Scientist: The target is a pentatricopeptide repeat-containing protein from Acer, possibly just one domain of it, and the binder is a 64-residue minibinder.

Target: MYAESGEAESARKVFSDLKRKDTMAWTSMIIGLAMHGHGEEALSTFKRMQEDATVSPDQITYIGVLCACSHVGLVEKGQRHFTEMINVYGIEPTIEHYGCMVDLLSRAGYFEEAERLFRKQQQL

Starting design: MSEREALKKLFLEALKAYFKYMGLNREQLLRVAYAVEKQLTEKYGFPKEEIEEELRRIIEEVER

Predicted starting complex, target first:
């Protein structure tokens, strides 16, 4: 596990030591942090990625970002990143992106909004 | 291990964690794996056969 083992320390070290961090490097850290219970750190890492003009988030990056929001329970931030993915980066939502958002909204009790996104997910 | 190989391993381990955590069904797993394969081979130049084998192993492990 990234947070509880030498693997996490090793992953952060590899990332830190890269001379140039491309989209794959940032995405790897964001997903790894999100999936191992470090959702807030994943989102801070994503903010740093966005500050680097030489890289751009892709659909896989956003799977990590939205899952991080879902794990932490950040409804408003998750909704903003979902809209940002579409409107700023032109990334069309996949079934996986909708799944993260439906999960987030459902657990937070936003059932009407979750149902709307679930219906859009089913059209894919 | 080269930086490029270390990065590939880091990415694939993160993907495996994502697959395990989300409980994706086979169709979803294959869809994400296909997108990853295209990116790693076409954008980053990793050998296609190598990536296909690594992704197949990950999917098999997750589906067990």
């Amino acid at each position: 596990m990234y947070a509880e083992s030498g693997e996490a320390e090793s992953a952060r070290k590899v990332f830190s030591d890269l001379k140039r961090k491309d989209t794959m490097a940032w995405t790897s850290m964001i997903i790894g942090l999100a999936m191992h219970g470090h959702g807030e750190e994943a989102l801070s890492t994503f903010k740093r990625m966005q500050e680097d003009a030489t890289v751009s988030p892709d659909q896989i990056t956003y799977i990590g970002v939205l899952c991080a929001c879902s794990h932490v329970g950040l409804v408003e931030k998750g909704q903003r990143h979902f809209t940002e993915m579409i409107n700023v980066y032109g990334i069309e939502p996949t079934i996986e992106h909708y799944g993260c958002m439906v999960d987030l909204l459902s657990r937070a009790g936003y059932f009407e909004e979750a149902e709307r996104l679930f219906r859009k997910q089913q059209q894919l | 291990m080269s930086e490029r190989e270390a990065l590939k391993k880091l990415f694939l381990e993160a993907l495996k964690a994502y697959f395990k955590y989300m409980g994706l069904n086979r169709e979803q797993l294959l869809r994400v794996a296909y997108a990853v394969e295209k990116q790693l081979t076409e954008k980053y130049g990793f050998p296609k056969e190598e990536i296909e084998e690594e992704l197949r192993r990950i999917i098999e492990e997750v589906e067990r």

How does the binder sit?

Colleague: Every structure and outcome here is computed, not measured. The binder's first helix lies along the target, with Leu7 and Phe11 against target Met24, Ala14 against target Ile31, and Ala17, Tyr18 and Tyr21 around target Met35. From its second helix, Arg31 forms a salt bridge with target Glu96, and Gln39 hydrogen-bonds to target Asp58.

Scientist: The first trial changes phenylalanine 46 to tryptophan, in a binder loop that grazes target Met24. How does that alter the interaction?

Colleague: It is predicted to leave it about the same. The larger ring rests against target Met24 to no apparent benefit, so the starting design remains the incumbent, our best so far.

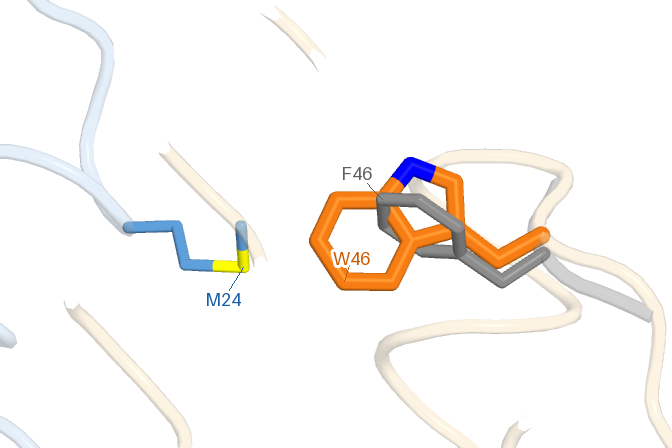
Phenylalanine 46 to tryptophan beside target Met24, with the old side chain gray, the new one orange and target residues blue. The close-ups each come from a single predicted structure, whose polar contacts are dashed; a bond that most other predictions lack is treated as absent in the text.

Scientist: Next come leucine 7 to phenylalanine and alanine 17 to isoleucine. Leu7 touches target Met24 and Ala25, and Ala17 touches target Met35. Would this variant be preferred?

Colleague: No, the incumbent is predicted to bind better. The variant has no reliable modelled placement, so its contacts are unknown. Added bulk may crowd the first helix, but this trial can't say at which position.

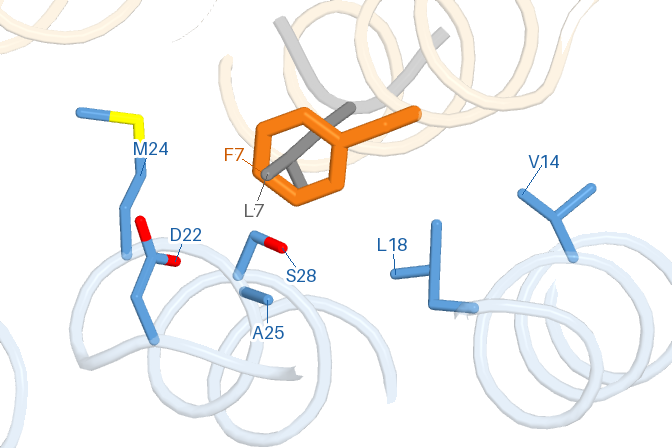
Leucine 7 to phenylalanine near target Asp22, Met24 and Ala25.

Scientist: What's the verdict on leucine 7 to serine with valine 32 to isoleucine? Leu7 sits on target Met24 and Ala25, and Val32 on target Glu96.

Colleague: Favourable: predicted binding improves greatly, and this becomes the incumbent. Ser7 hydrogen-bonds to target Asp22 and the backbone of target Ala25, while Ile32 keeps the Glu96 contact. Binder Leu10 gains target Phe15, and binder Tyr21 trades its hydrogen bond to target His71 for one to target Glu4. A small hydroxyl plausibly suits the polar groups near position 7, though the two replacements can't be credited separately.

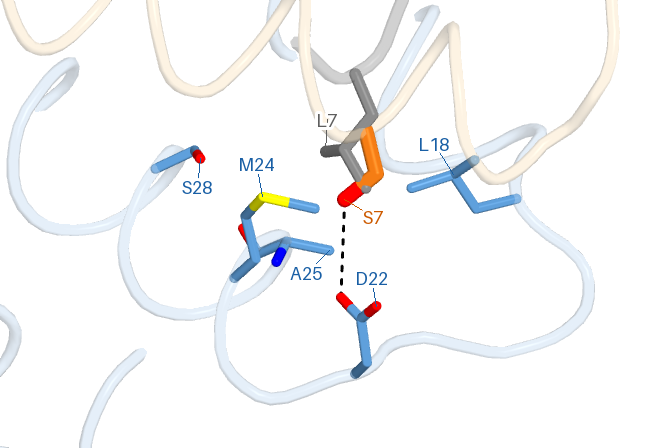
Leucine 7 to serine near target Asp22, Met24 and Ala25.

Scientist: Ala14 now touches target Ser28 and Ile31, and Tyr21 touches target Glu4 and Met35. Assess whether alanine 14 to isoleucine with tyrosine 21 to threonine damages binding.

Colleague: It does; predicted binding suffers badly. Ile14 adds contact with target Gly32, but Thr21 loses Glu4 and hardly reaches Met35. Binder Tyr18 also leaves target Ile63. A branched side chain at 14 may wedge the helices apart, although either replacement could be responsible.

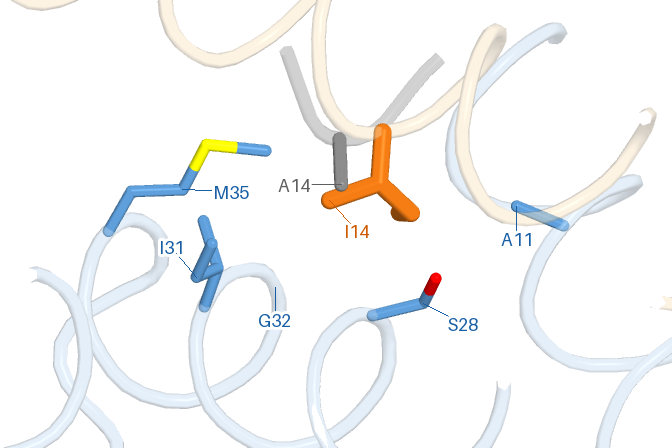
Alanine 14 to isoleucine near target Ser28, Ile31 and Gly32.

Scientist: How do glutamate 3 to tryptophan and phenylalanine 11 to histidine affect the interaction? Glu3 touches target Leu18 and Lys19, bonding to the latter's backbone. Phe11 meets target Met24, Thr27, Ser28 and Ile60.

Colleague: The predicted interaction is greatly diminished. Trp3 lies against target Arg20 and loses the backbone hydrogen bond. His11 adds a hydrogen bond to target Ser28 but loses Ile60. Removing a carboxylate from the target's loop could be costly, as could putting a polar ring on a largely nonpolar patch.

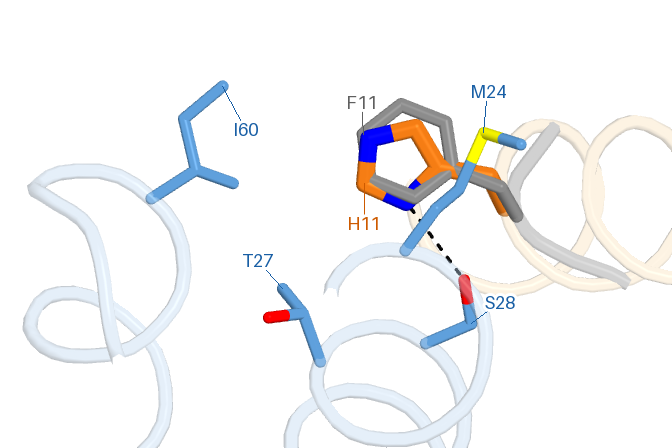
Phenylalanine 11 to histidine among target Met24, Thr27, Ser28 and Ile60.

Scientist: Would glutamate 3 to aspartate with leucine 40 to asparagine be preferred? Glu3 holds that loop at target Leu18 and Lys19, while Leu40 only brushes target Met24.

Colleague: No, the incumbent is expected to bind better. Asp3 keeps the loop contacts and adds a hydrogen bond to the backbone of target Arg20, and Asn40 still brushes Met24. The contacts don't explain the decline. Perhaps asparagine, a poor helix former, unsettles the binder's second helix.

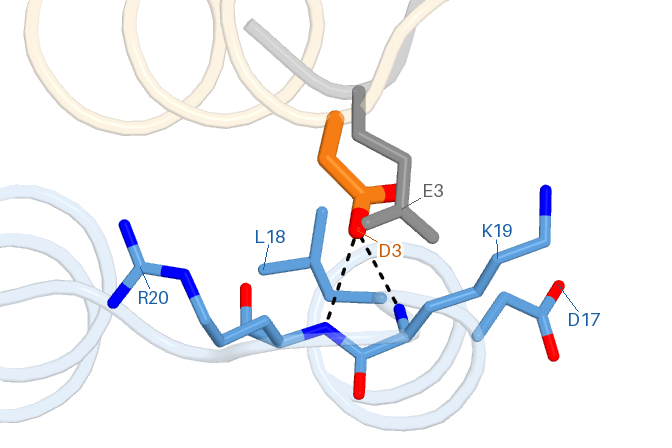
Glutamate 3 to aspartate beside target Leu18, Lys19 and Arg20.

Scientist: Take leucine 10 to tyrosine, arginine 31 to histidine and alanine 35 to valine. Leu10 touches target Ala11, Val14, Phe15 and Ser28. Arg31 touches target Ile95 and pairs with Glu96, and Ala35 skims target Gln59. What's the verdict?

Colleague: Unfavourable, with much weaker predicted binding. Tyr10 loses target Phe15 and Ser28. His31 shifts to target Thr94 and makes a hydrogen bond to Glu96 in place of the salt bridge. Val35 gains packing on target Gln59 and Ile60. The first two changes look the likelier causes, but none is isolated.

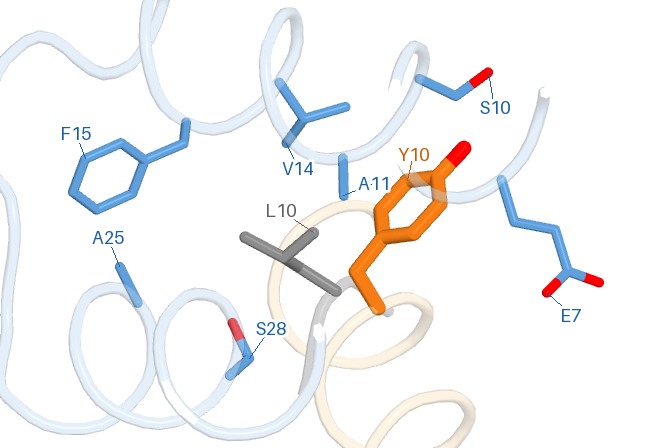
Leucine 10 to tyrosine near target Ala11, Val14, Phe15 and Ser28.

Scientist: Do glutamate 3 to serine, tyrosine 21 to phenylalanine and leucine 40 to phenylalanine together damage binding? Glu3 bonds to the backbone of target Lys19, Tyr21 meets target Glu4 and Met35, and Leu40 grazes target Met24.

Colleague: They do; predicted binding drops sharply. Ser3 makes only a glancing contact with target Leu18. Phe21, lacking the hydroxyl, loses Glu4 and lies against target Met35 and His71, while Phe40 settles on Met24. The lost hydrogen bonds may outweigh the added packing.

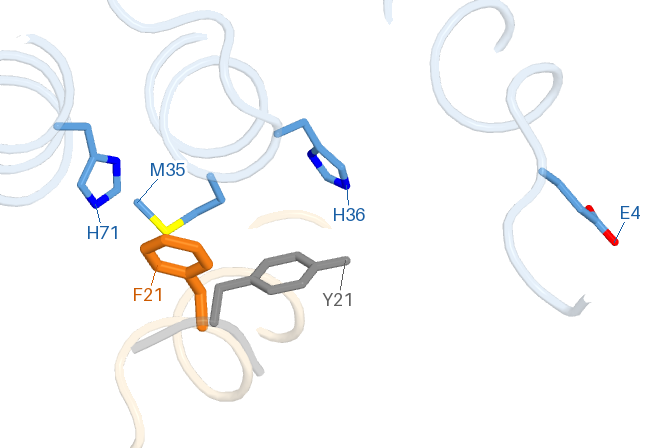
Tyrosine 21 to phenylalanine near target Glu4, Met35 and His71.

Scientist: Ser7 hydrogen-bonds to target Asp22 and the backbone of Ala25. How does serine 7 to methionine alter the interaction?

Colleague: It is greatly diminished in the prediction. Met7 touches target Leu18, Asp22, Met24 and Ala25, but makes neither hydrogen bond. Since leucine and phenylalanine here also belong to lower-ranked designs, I infer that this spot favours a small polar residue over more nonpolar contact.

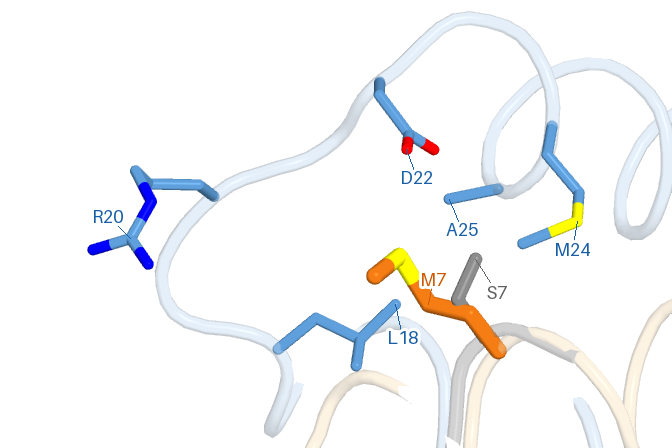
Serine 7 to methionine among target Leu18, Asp22, Met24 and Ala25.

Scientist: Would arginine 31 to isoleucine be preferred? The arginine lies against target Ile95 and forms the salt bridge with Glu96.

Colleague: No, the incumbent is predicted to bind far better. Ile31 has no lasting contact with the target. Arginine probably supplies both the reach to meet Ile95 and the charge to pair with Glu96, and isoleucine offers neither.

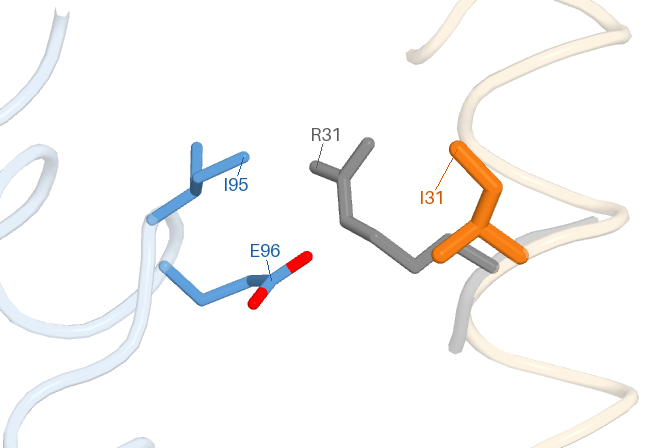
Arginine 31 to isoleucine opposite target Ile95 and Glu96.

Scientist: What's the verdict on alanine 17 to isoleucine by itself? The alanine touches target Met35.

Colleague: Neutral. Predicted binding is essentially unchanged, so Ala17 stays. Ile17 adds target His36, while binder Leu10 and Phe11 give up interactions with target Ser28. That tolerance points to Phe7 as the problem in the earlier pairing, though the background differs.

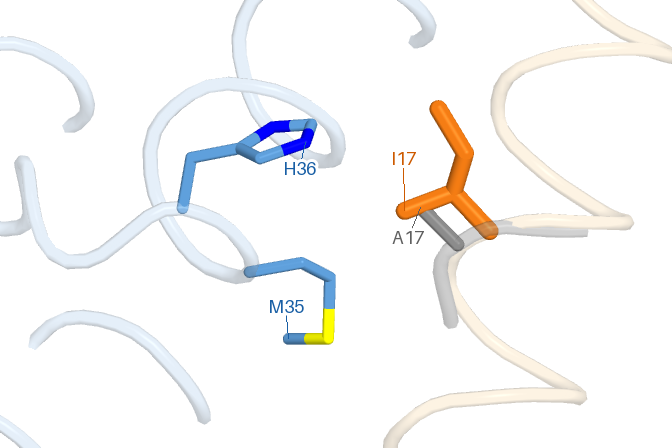
Alanine 17 to isoleucine beside target Met35 and His36.

Scientist: Assess whether tyrosine 21 to asparagine damages binding. The tyrosine hydrogen-bonds to target Glu4 and rests on target Met35.

Colleague: It doesn't; predicted binding improves, and Asn21 is carried forward. It keeps Met35 and loses Glu4, so the contacts offer no explanation. The ring may be an awkward fit, but the earlier variant containing threonine gives no support to the idea that smaller is always better.

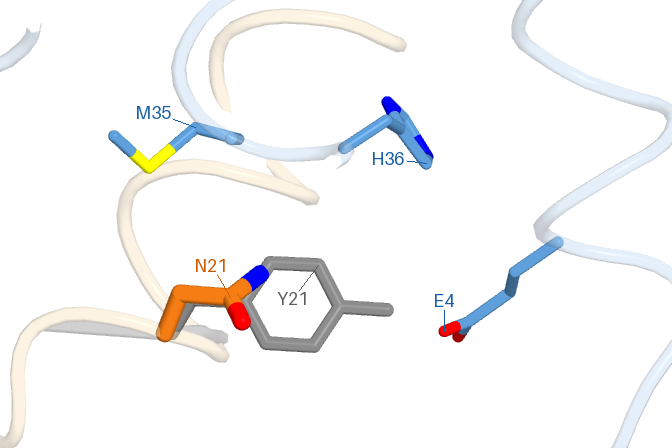
Tyrosine 21 to asparagine near target Glu4, Met35 and His36.

Scientist: Binder Val36 only just reaches target Ile60. What does valine 36 to asparagine do to the interaction?

Colleague: It is predicted to weaken it greatly. Asn36 makes the same marginal contact, but binder Gln39 loses its hydrogen bond to target Asp58. The valine may help position the second helix through nonpolar packing that an amide can't supply.

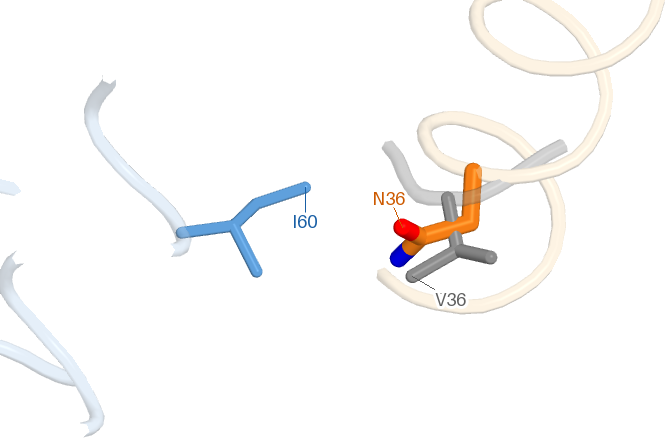
Valine 36 to asparagine near target Ile60.

Scientist: Consider glutamate 3 to aspartate, phenylalanine 11 to methionine and asparagine 21 to arginine. Glu3 touches target Leu18 and Lys19, Phe11 meets target Met24, Ser28 and Ile60, and Asn21 touches target Met35. Would this variant be preferred?

Colleague: Yes, it is predicted to bind better, and all three enter the incumbent. Asp3 hydrogen-bonds to the backbones of target Lys19 and Arg20. Met11 lies on target Met24 and Thr27, keeping a backbone hydrogen bond to Ser28. Arg21 retains Met35 and forms a salt bridge with target Glu4. The new polar links plausibly help, but no replacement is isolated, and Asp3 also appeared in a variant that fared worse.

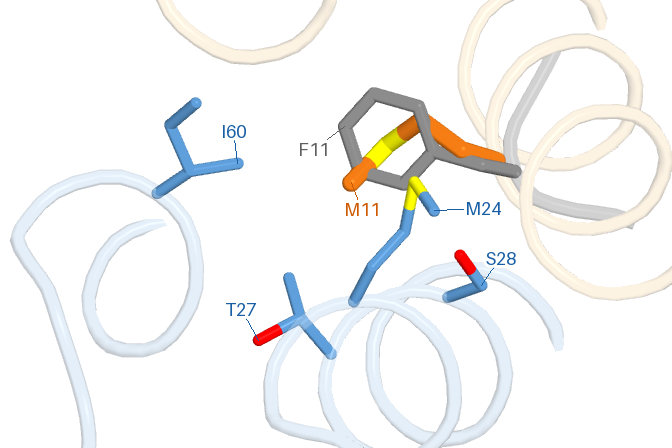
Phenylalanine 11 to methionine among target Met24, Thr27, Ser28 and Ile60.

Scientist: What's the verdict on leucine 40 to lysine with lysine 43 to arginine? Leu40 now rests on target Met24, and Lys43 skims target Asp58.

Colleague: Unfavourable: modelled binding is much weaker. Lys40 still touches Met24 and Arg43 still skims Asp58, so the contacts reveal little. A charge at position 40 may be poorly accommodated in nonpolar surroundings, though Arg43 can't be excluded.

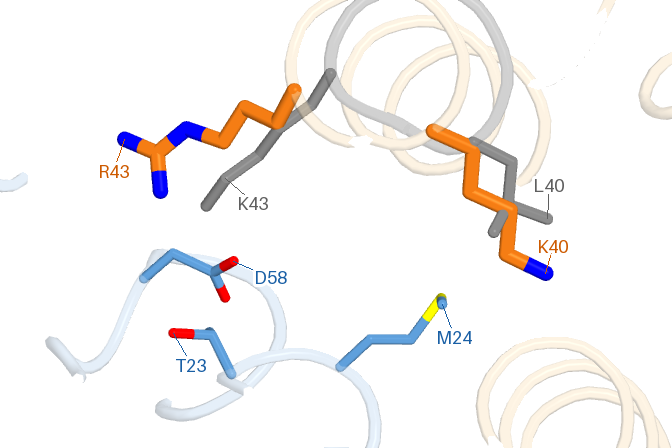
Leucine 40 to lysine and lysine 43 to arginine near target Met24 and Asp58.

Scientist: Does phenylalanine 46 to arginine damage binding? That loop residue has only a faint contact with target Met24.

Colleague: It does; predicted binding falls steeply. Arg46 keeps no consistent target contact, and binder Ser7 loses its packing on Met24. With tryptophan tolerated earlier, an aromatic ring here may support the binder's own fold.

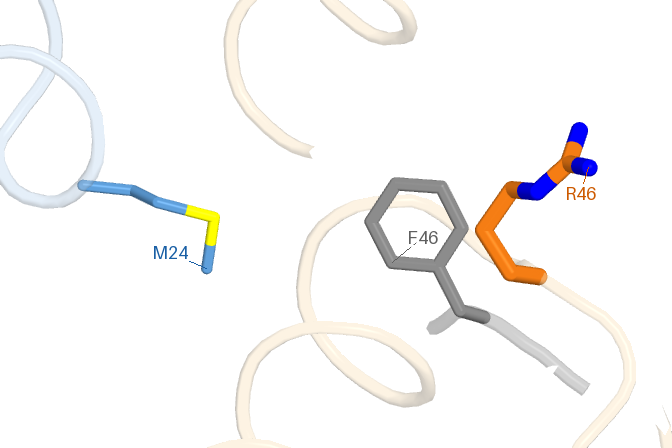
Phenylalanine 46 to arginine near target Met24.

Scientist: How do arginine 21 to tyrosine and arginine 31 to lysine alter the interaction? Arg21 meets target Glu4 and Met35, and Arg31 meets target Ile95 and Glu96.

Colleague: The predicted interaction is much diminished. Tyr21 keeps only Met35, and Lys31 scarcely reaches Ile95. Both salt bridges vanish, which probably matters, though their shares are unknown. Lysine's positive charge alone doesn't preserve the pairing with Glu96.

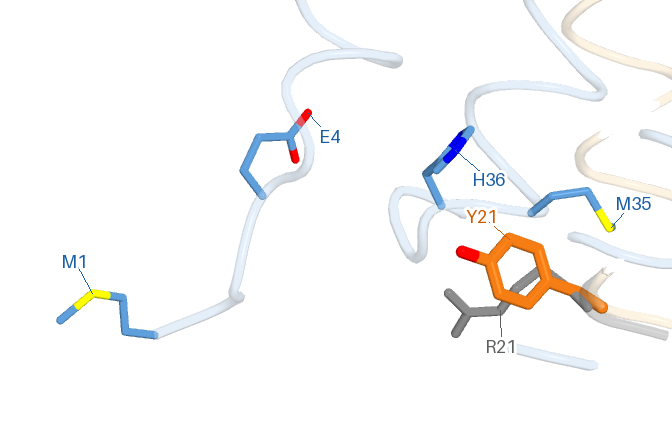
Arginine 21 to tyrosine near target Glu4, Met35 and His36.

Scientist: Binder Gln28 is just within reach of target Glu96. Would glutamine 28 to arginine be preferred?

Colleague: No; neither is predicted to bind clearly better, so Gln28 stays. Arg28 takes up target Ile95 and the salt bridge with Glu96, while binder Arg31 loses both. One arginine seems simply to displace the other.

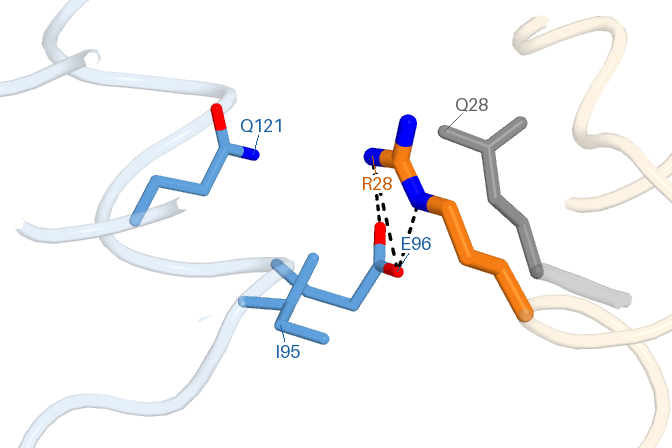
Glutamine 28 to arginine beside target Ile95 and Glu96.

Scientist: What's the verdict on leucine 10 to arginine? The leucine sits against target Ala11, Val14 and Phe15.

Colleague: Unfavourable, with far weaker predicted binding and no trustworthy placement on the target. The likely cause is forcing a long, charged side chain into a hydrophobic patch.

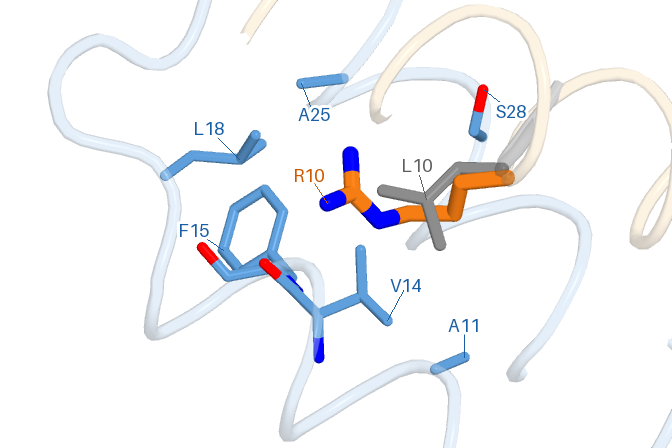
Leucine 10 to arginine, overlaid on the earlier design's pose, near target Ala11, Val14 and Phe15.

Scientist: Which design comes out best overall?

Colleague: The incumbent, carrying Asp3, Ser7, Met11, Arg21 and Ile32. It has a confidently modelled interface and is predicted to bind far better than the starting design.

Final design: MSDREASKKLMLEALKAYFKRMGLNREQLLRIAYAVEKQLTEKYGFPKEEIEEELRRIIEEVER

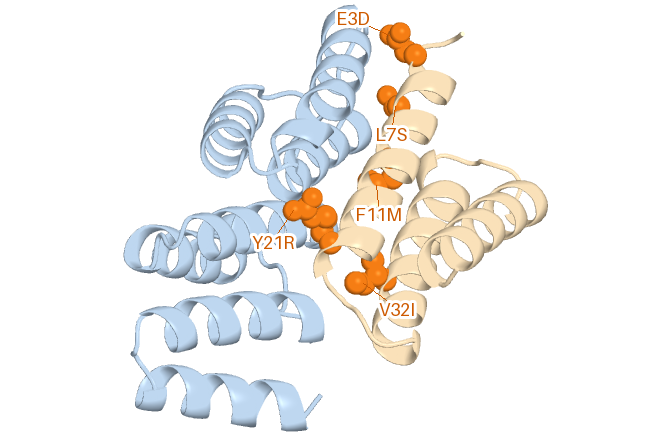
The whole final complex, with the target pale blue, the binder pale orange and the side chains that differ from the start as orange spheres.

Scientist: So what does this target want from a binder?

Colleague: On the binder's first helix, the predictions favour leucine at 10 against target Ala11, Val14 and Phe15, and a nonpolar residue such as methionine at 11 against target Met24. They favour a small polar residue at 7, although in the final model that serine rests on Met24 and its earlier hydrogen bonds aren't evident. Binder Ala14, Tyr18 and Met22 continue the packing across target Ile31, Met35, Ile63 and Cys67.

Around that core, the best-ranked design has a carboxylate at 3 for the backbone of target Lys19 and Arg20, arginine at 21 for target Glu4, and arginine at 31 for target Ile95 and Glu96. The evidence is most direct for 31, since Asp3 and Arg21 arrive together with Met11.

The predictions also favour keeping 36 nonpolar and 46 aromatic despite their slight target contact, and probably 40 nonpolar too. They argue against large nonpolar side chains at 7, a positive charge at 10 or 46, and a shorter side chain at 31. Extra bulk at 17 or 46, or a second arginine for target Glu96, brings no predicted gain.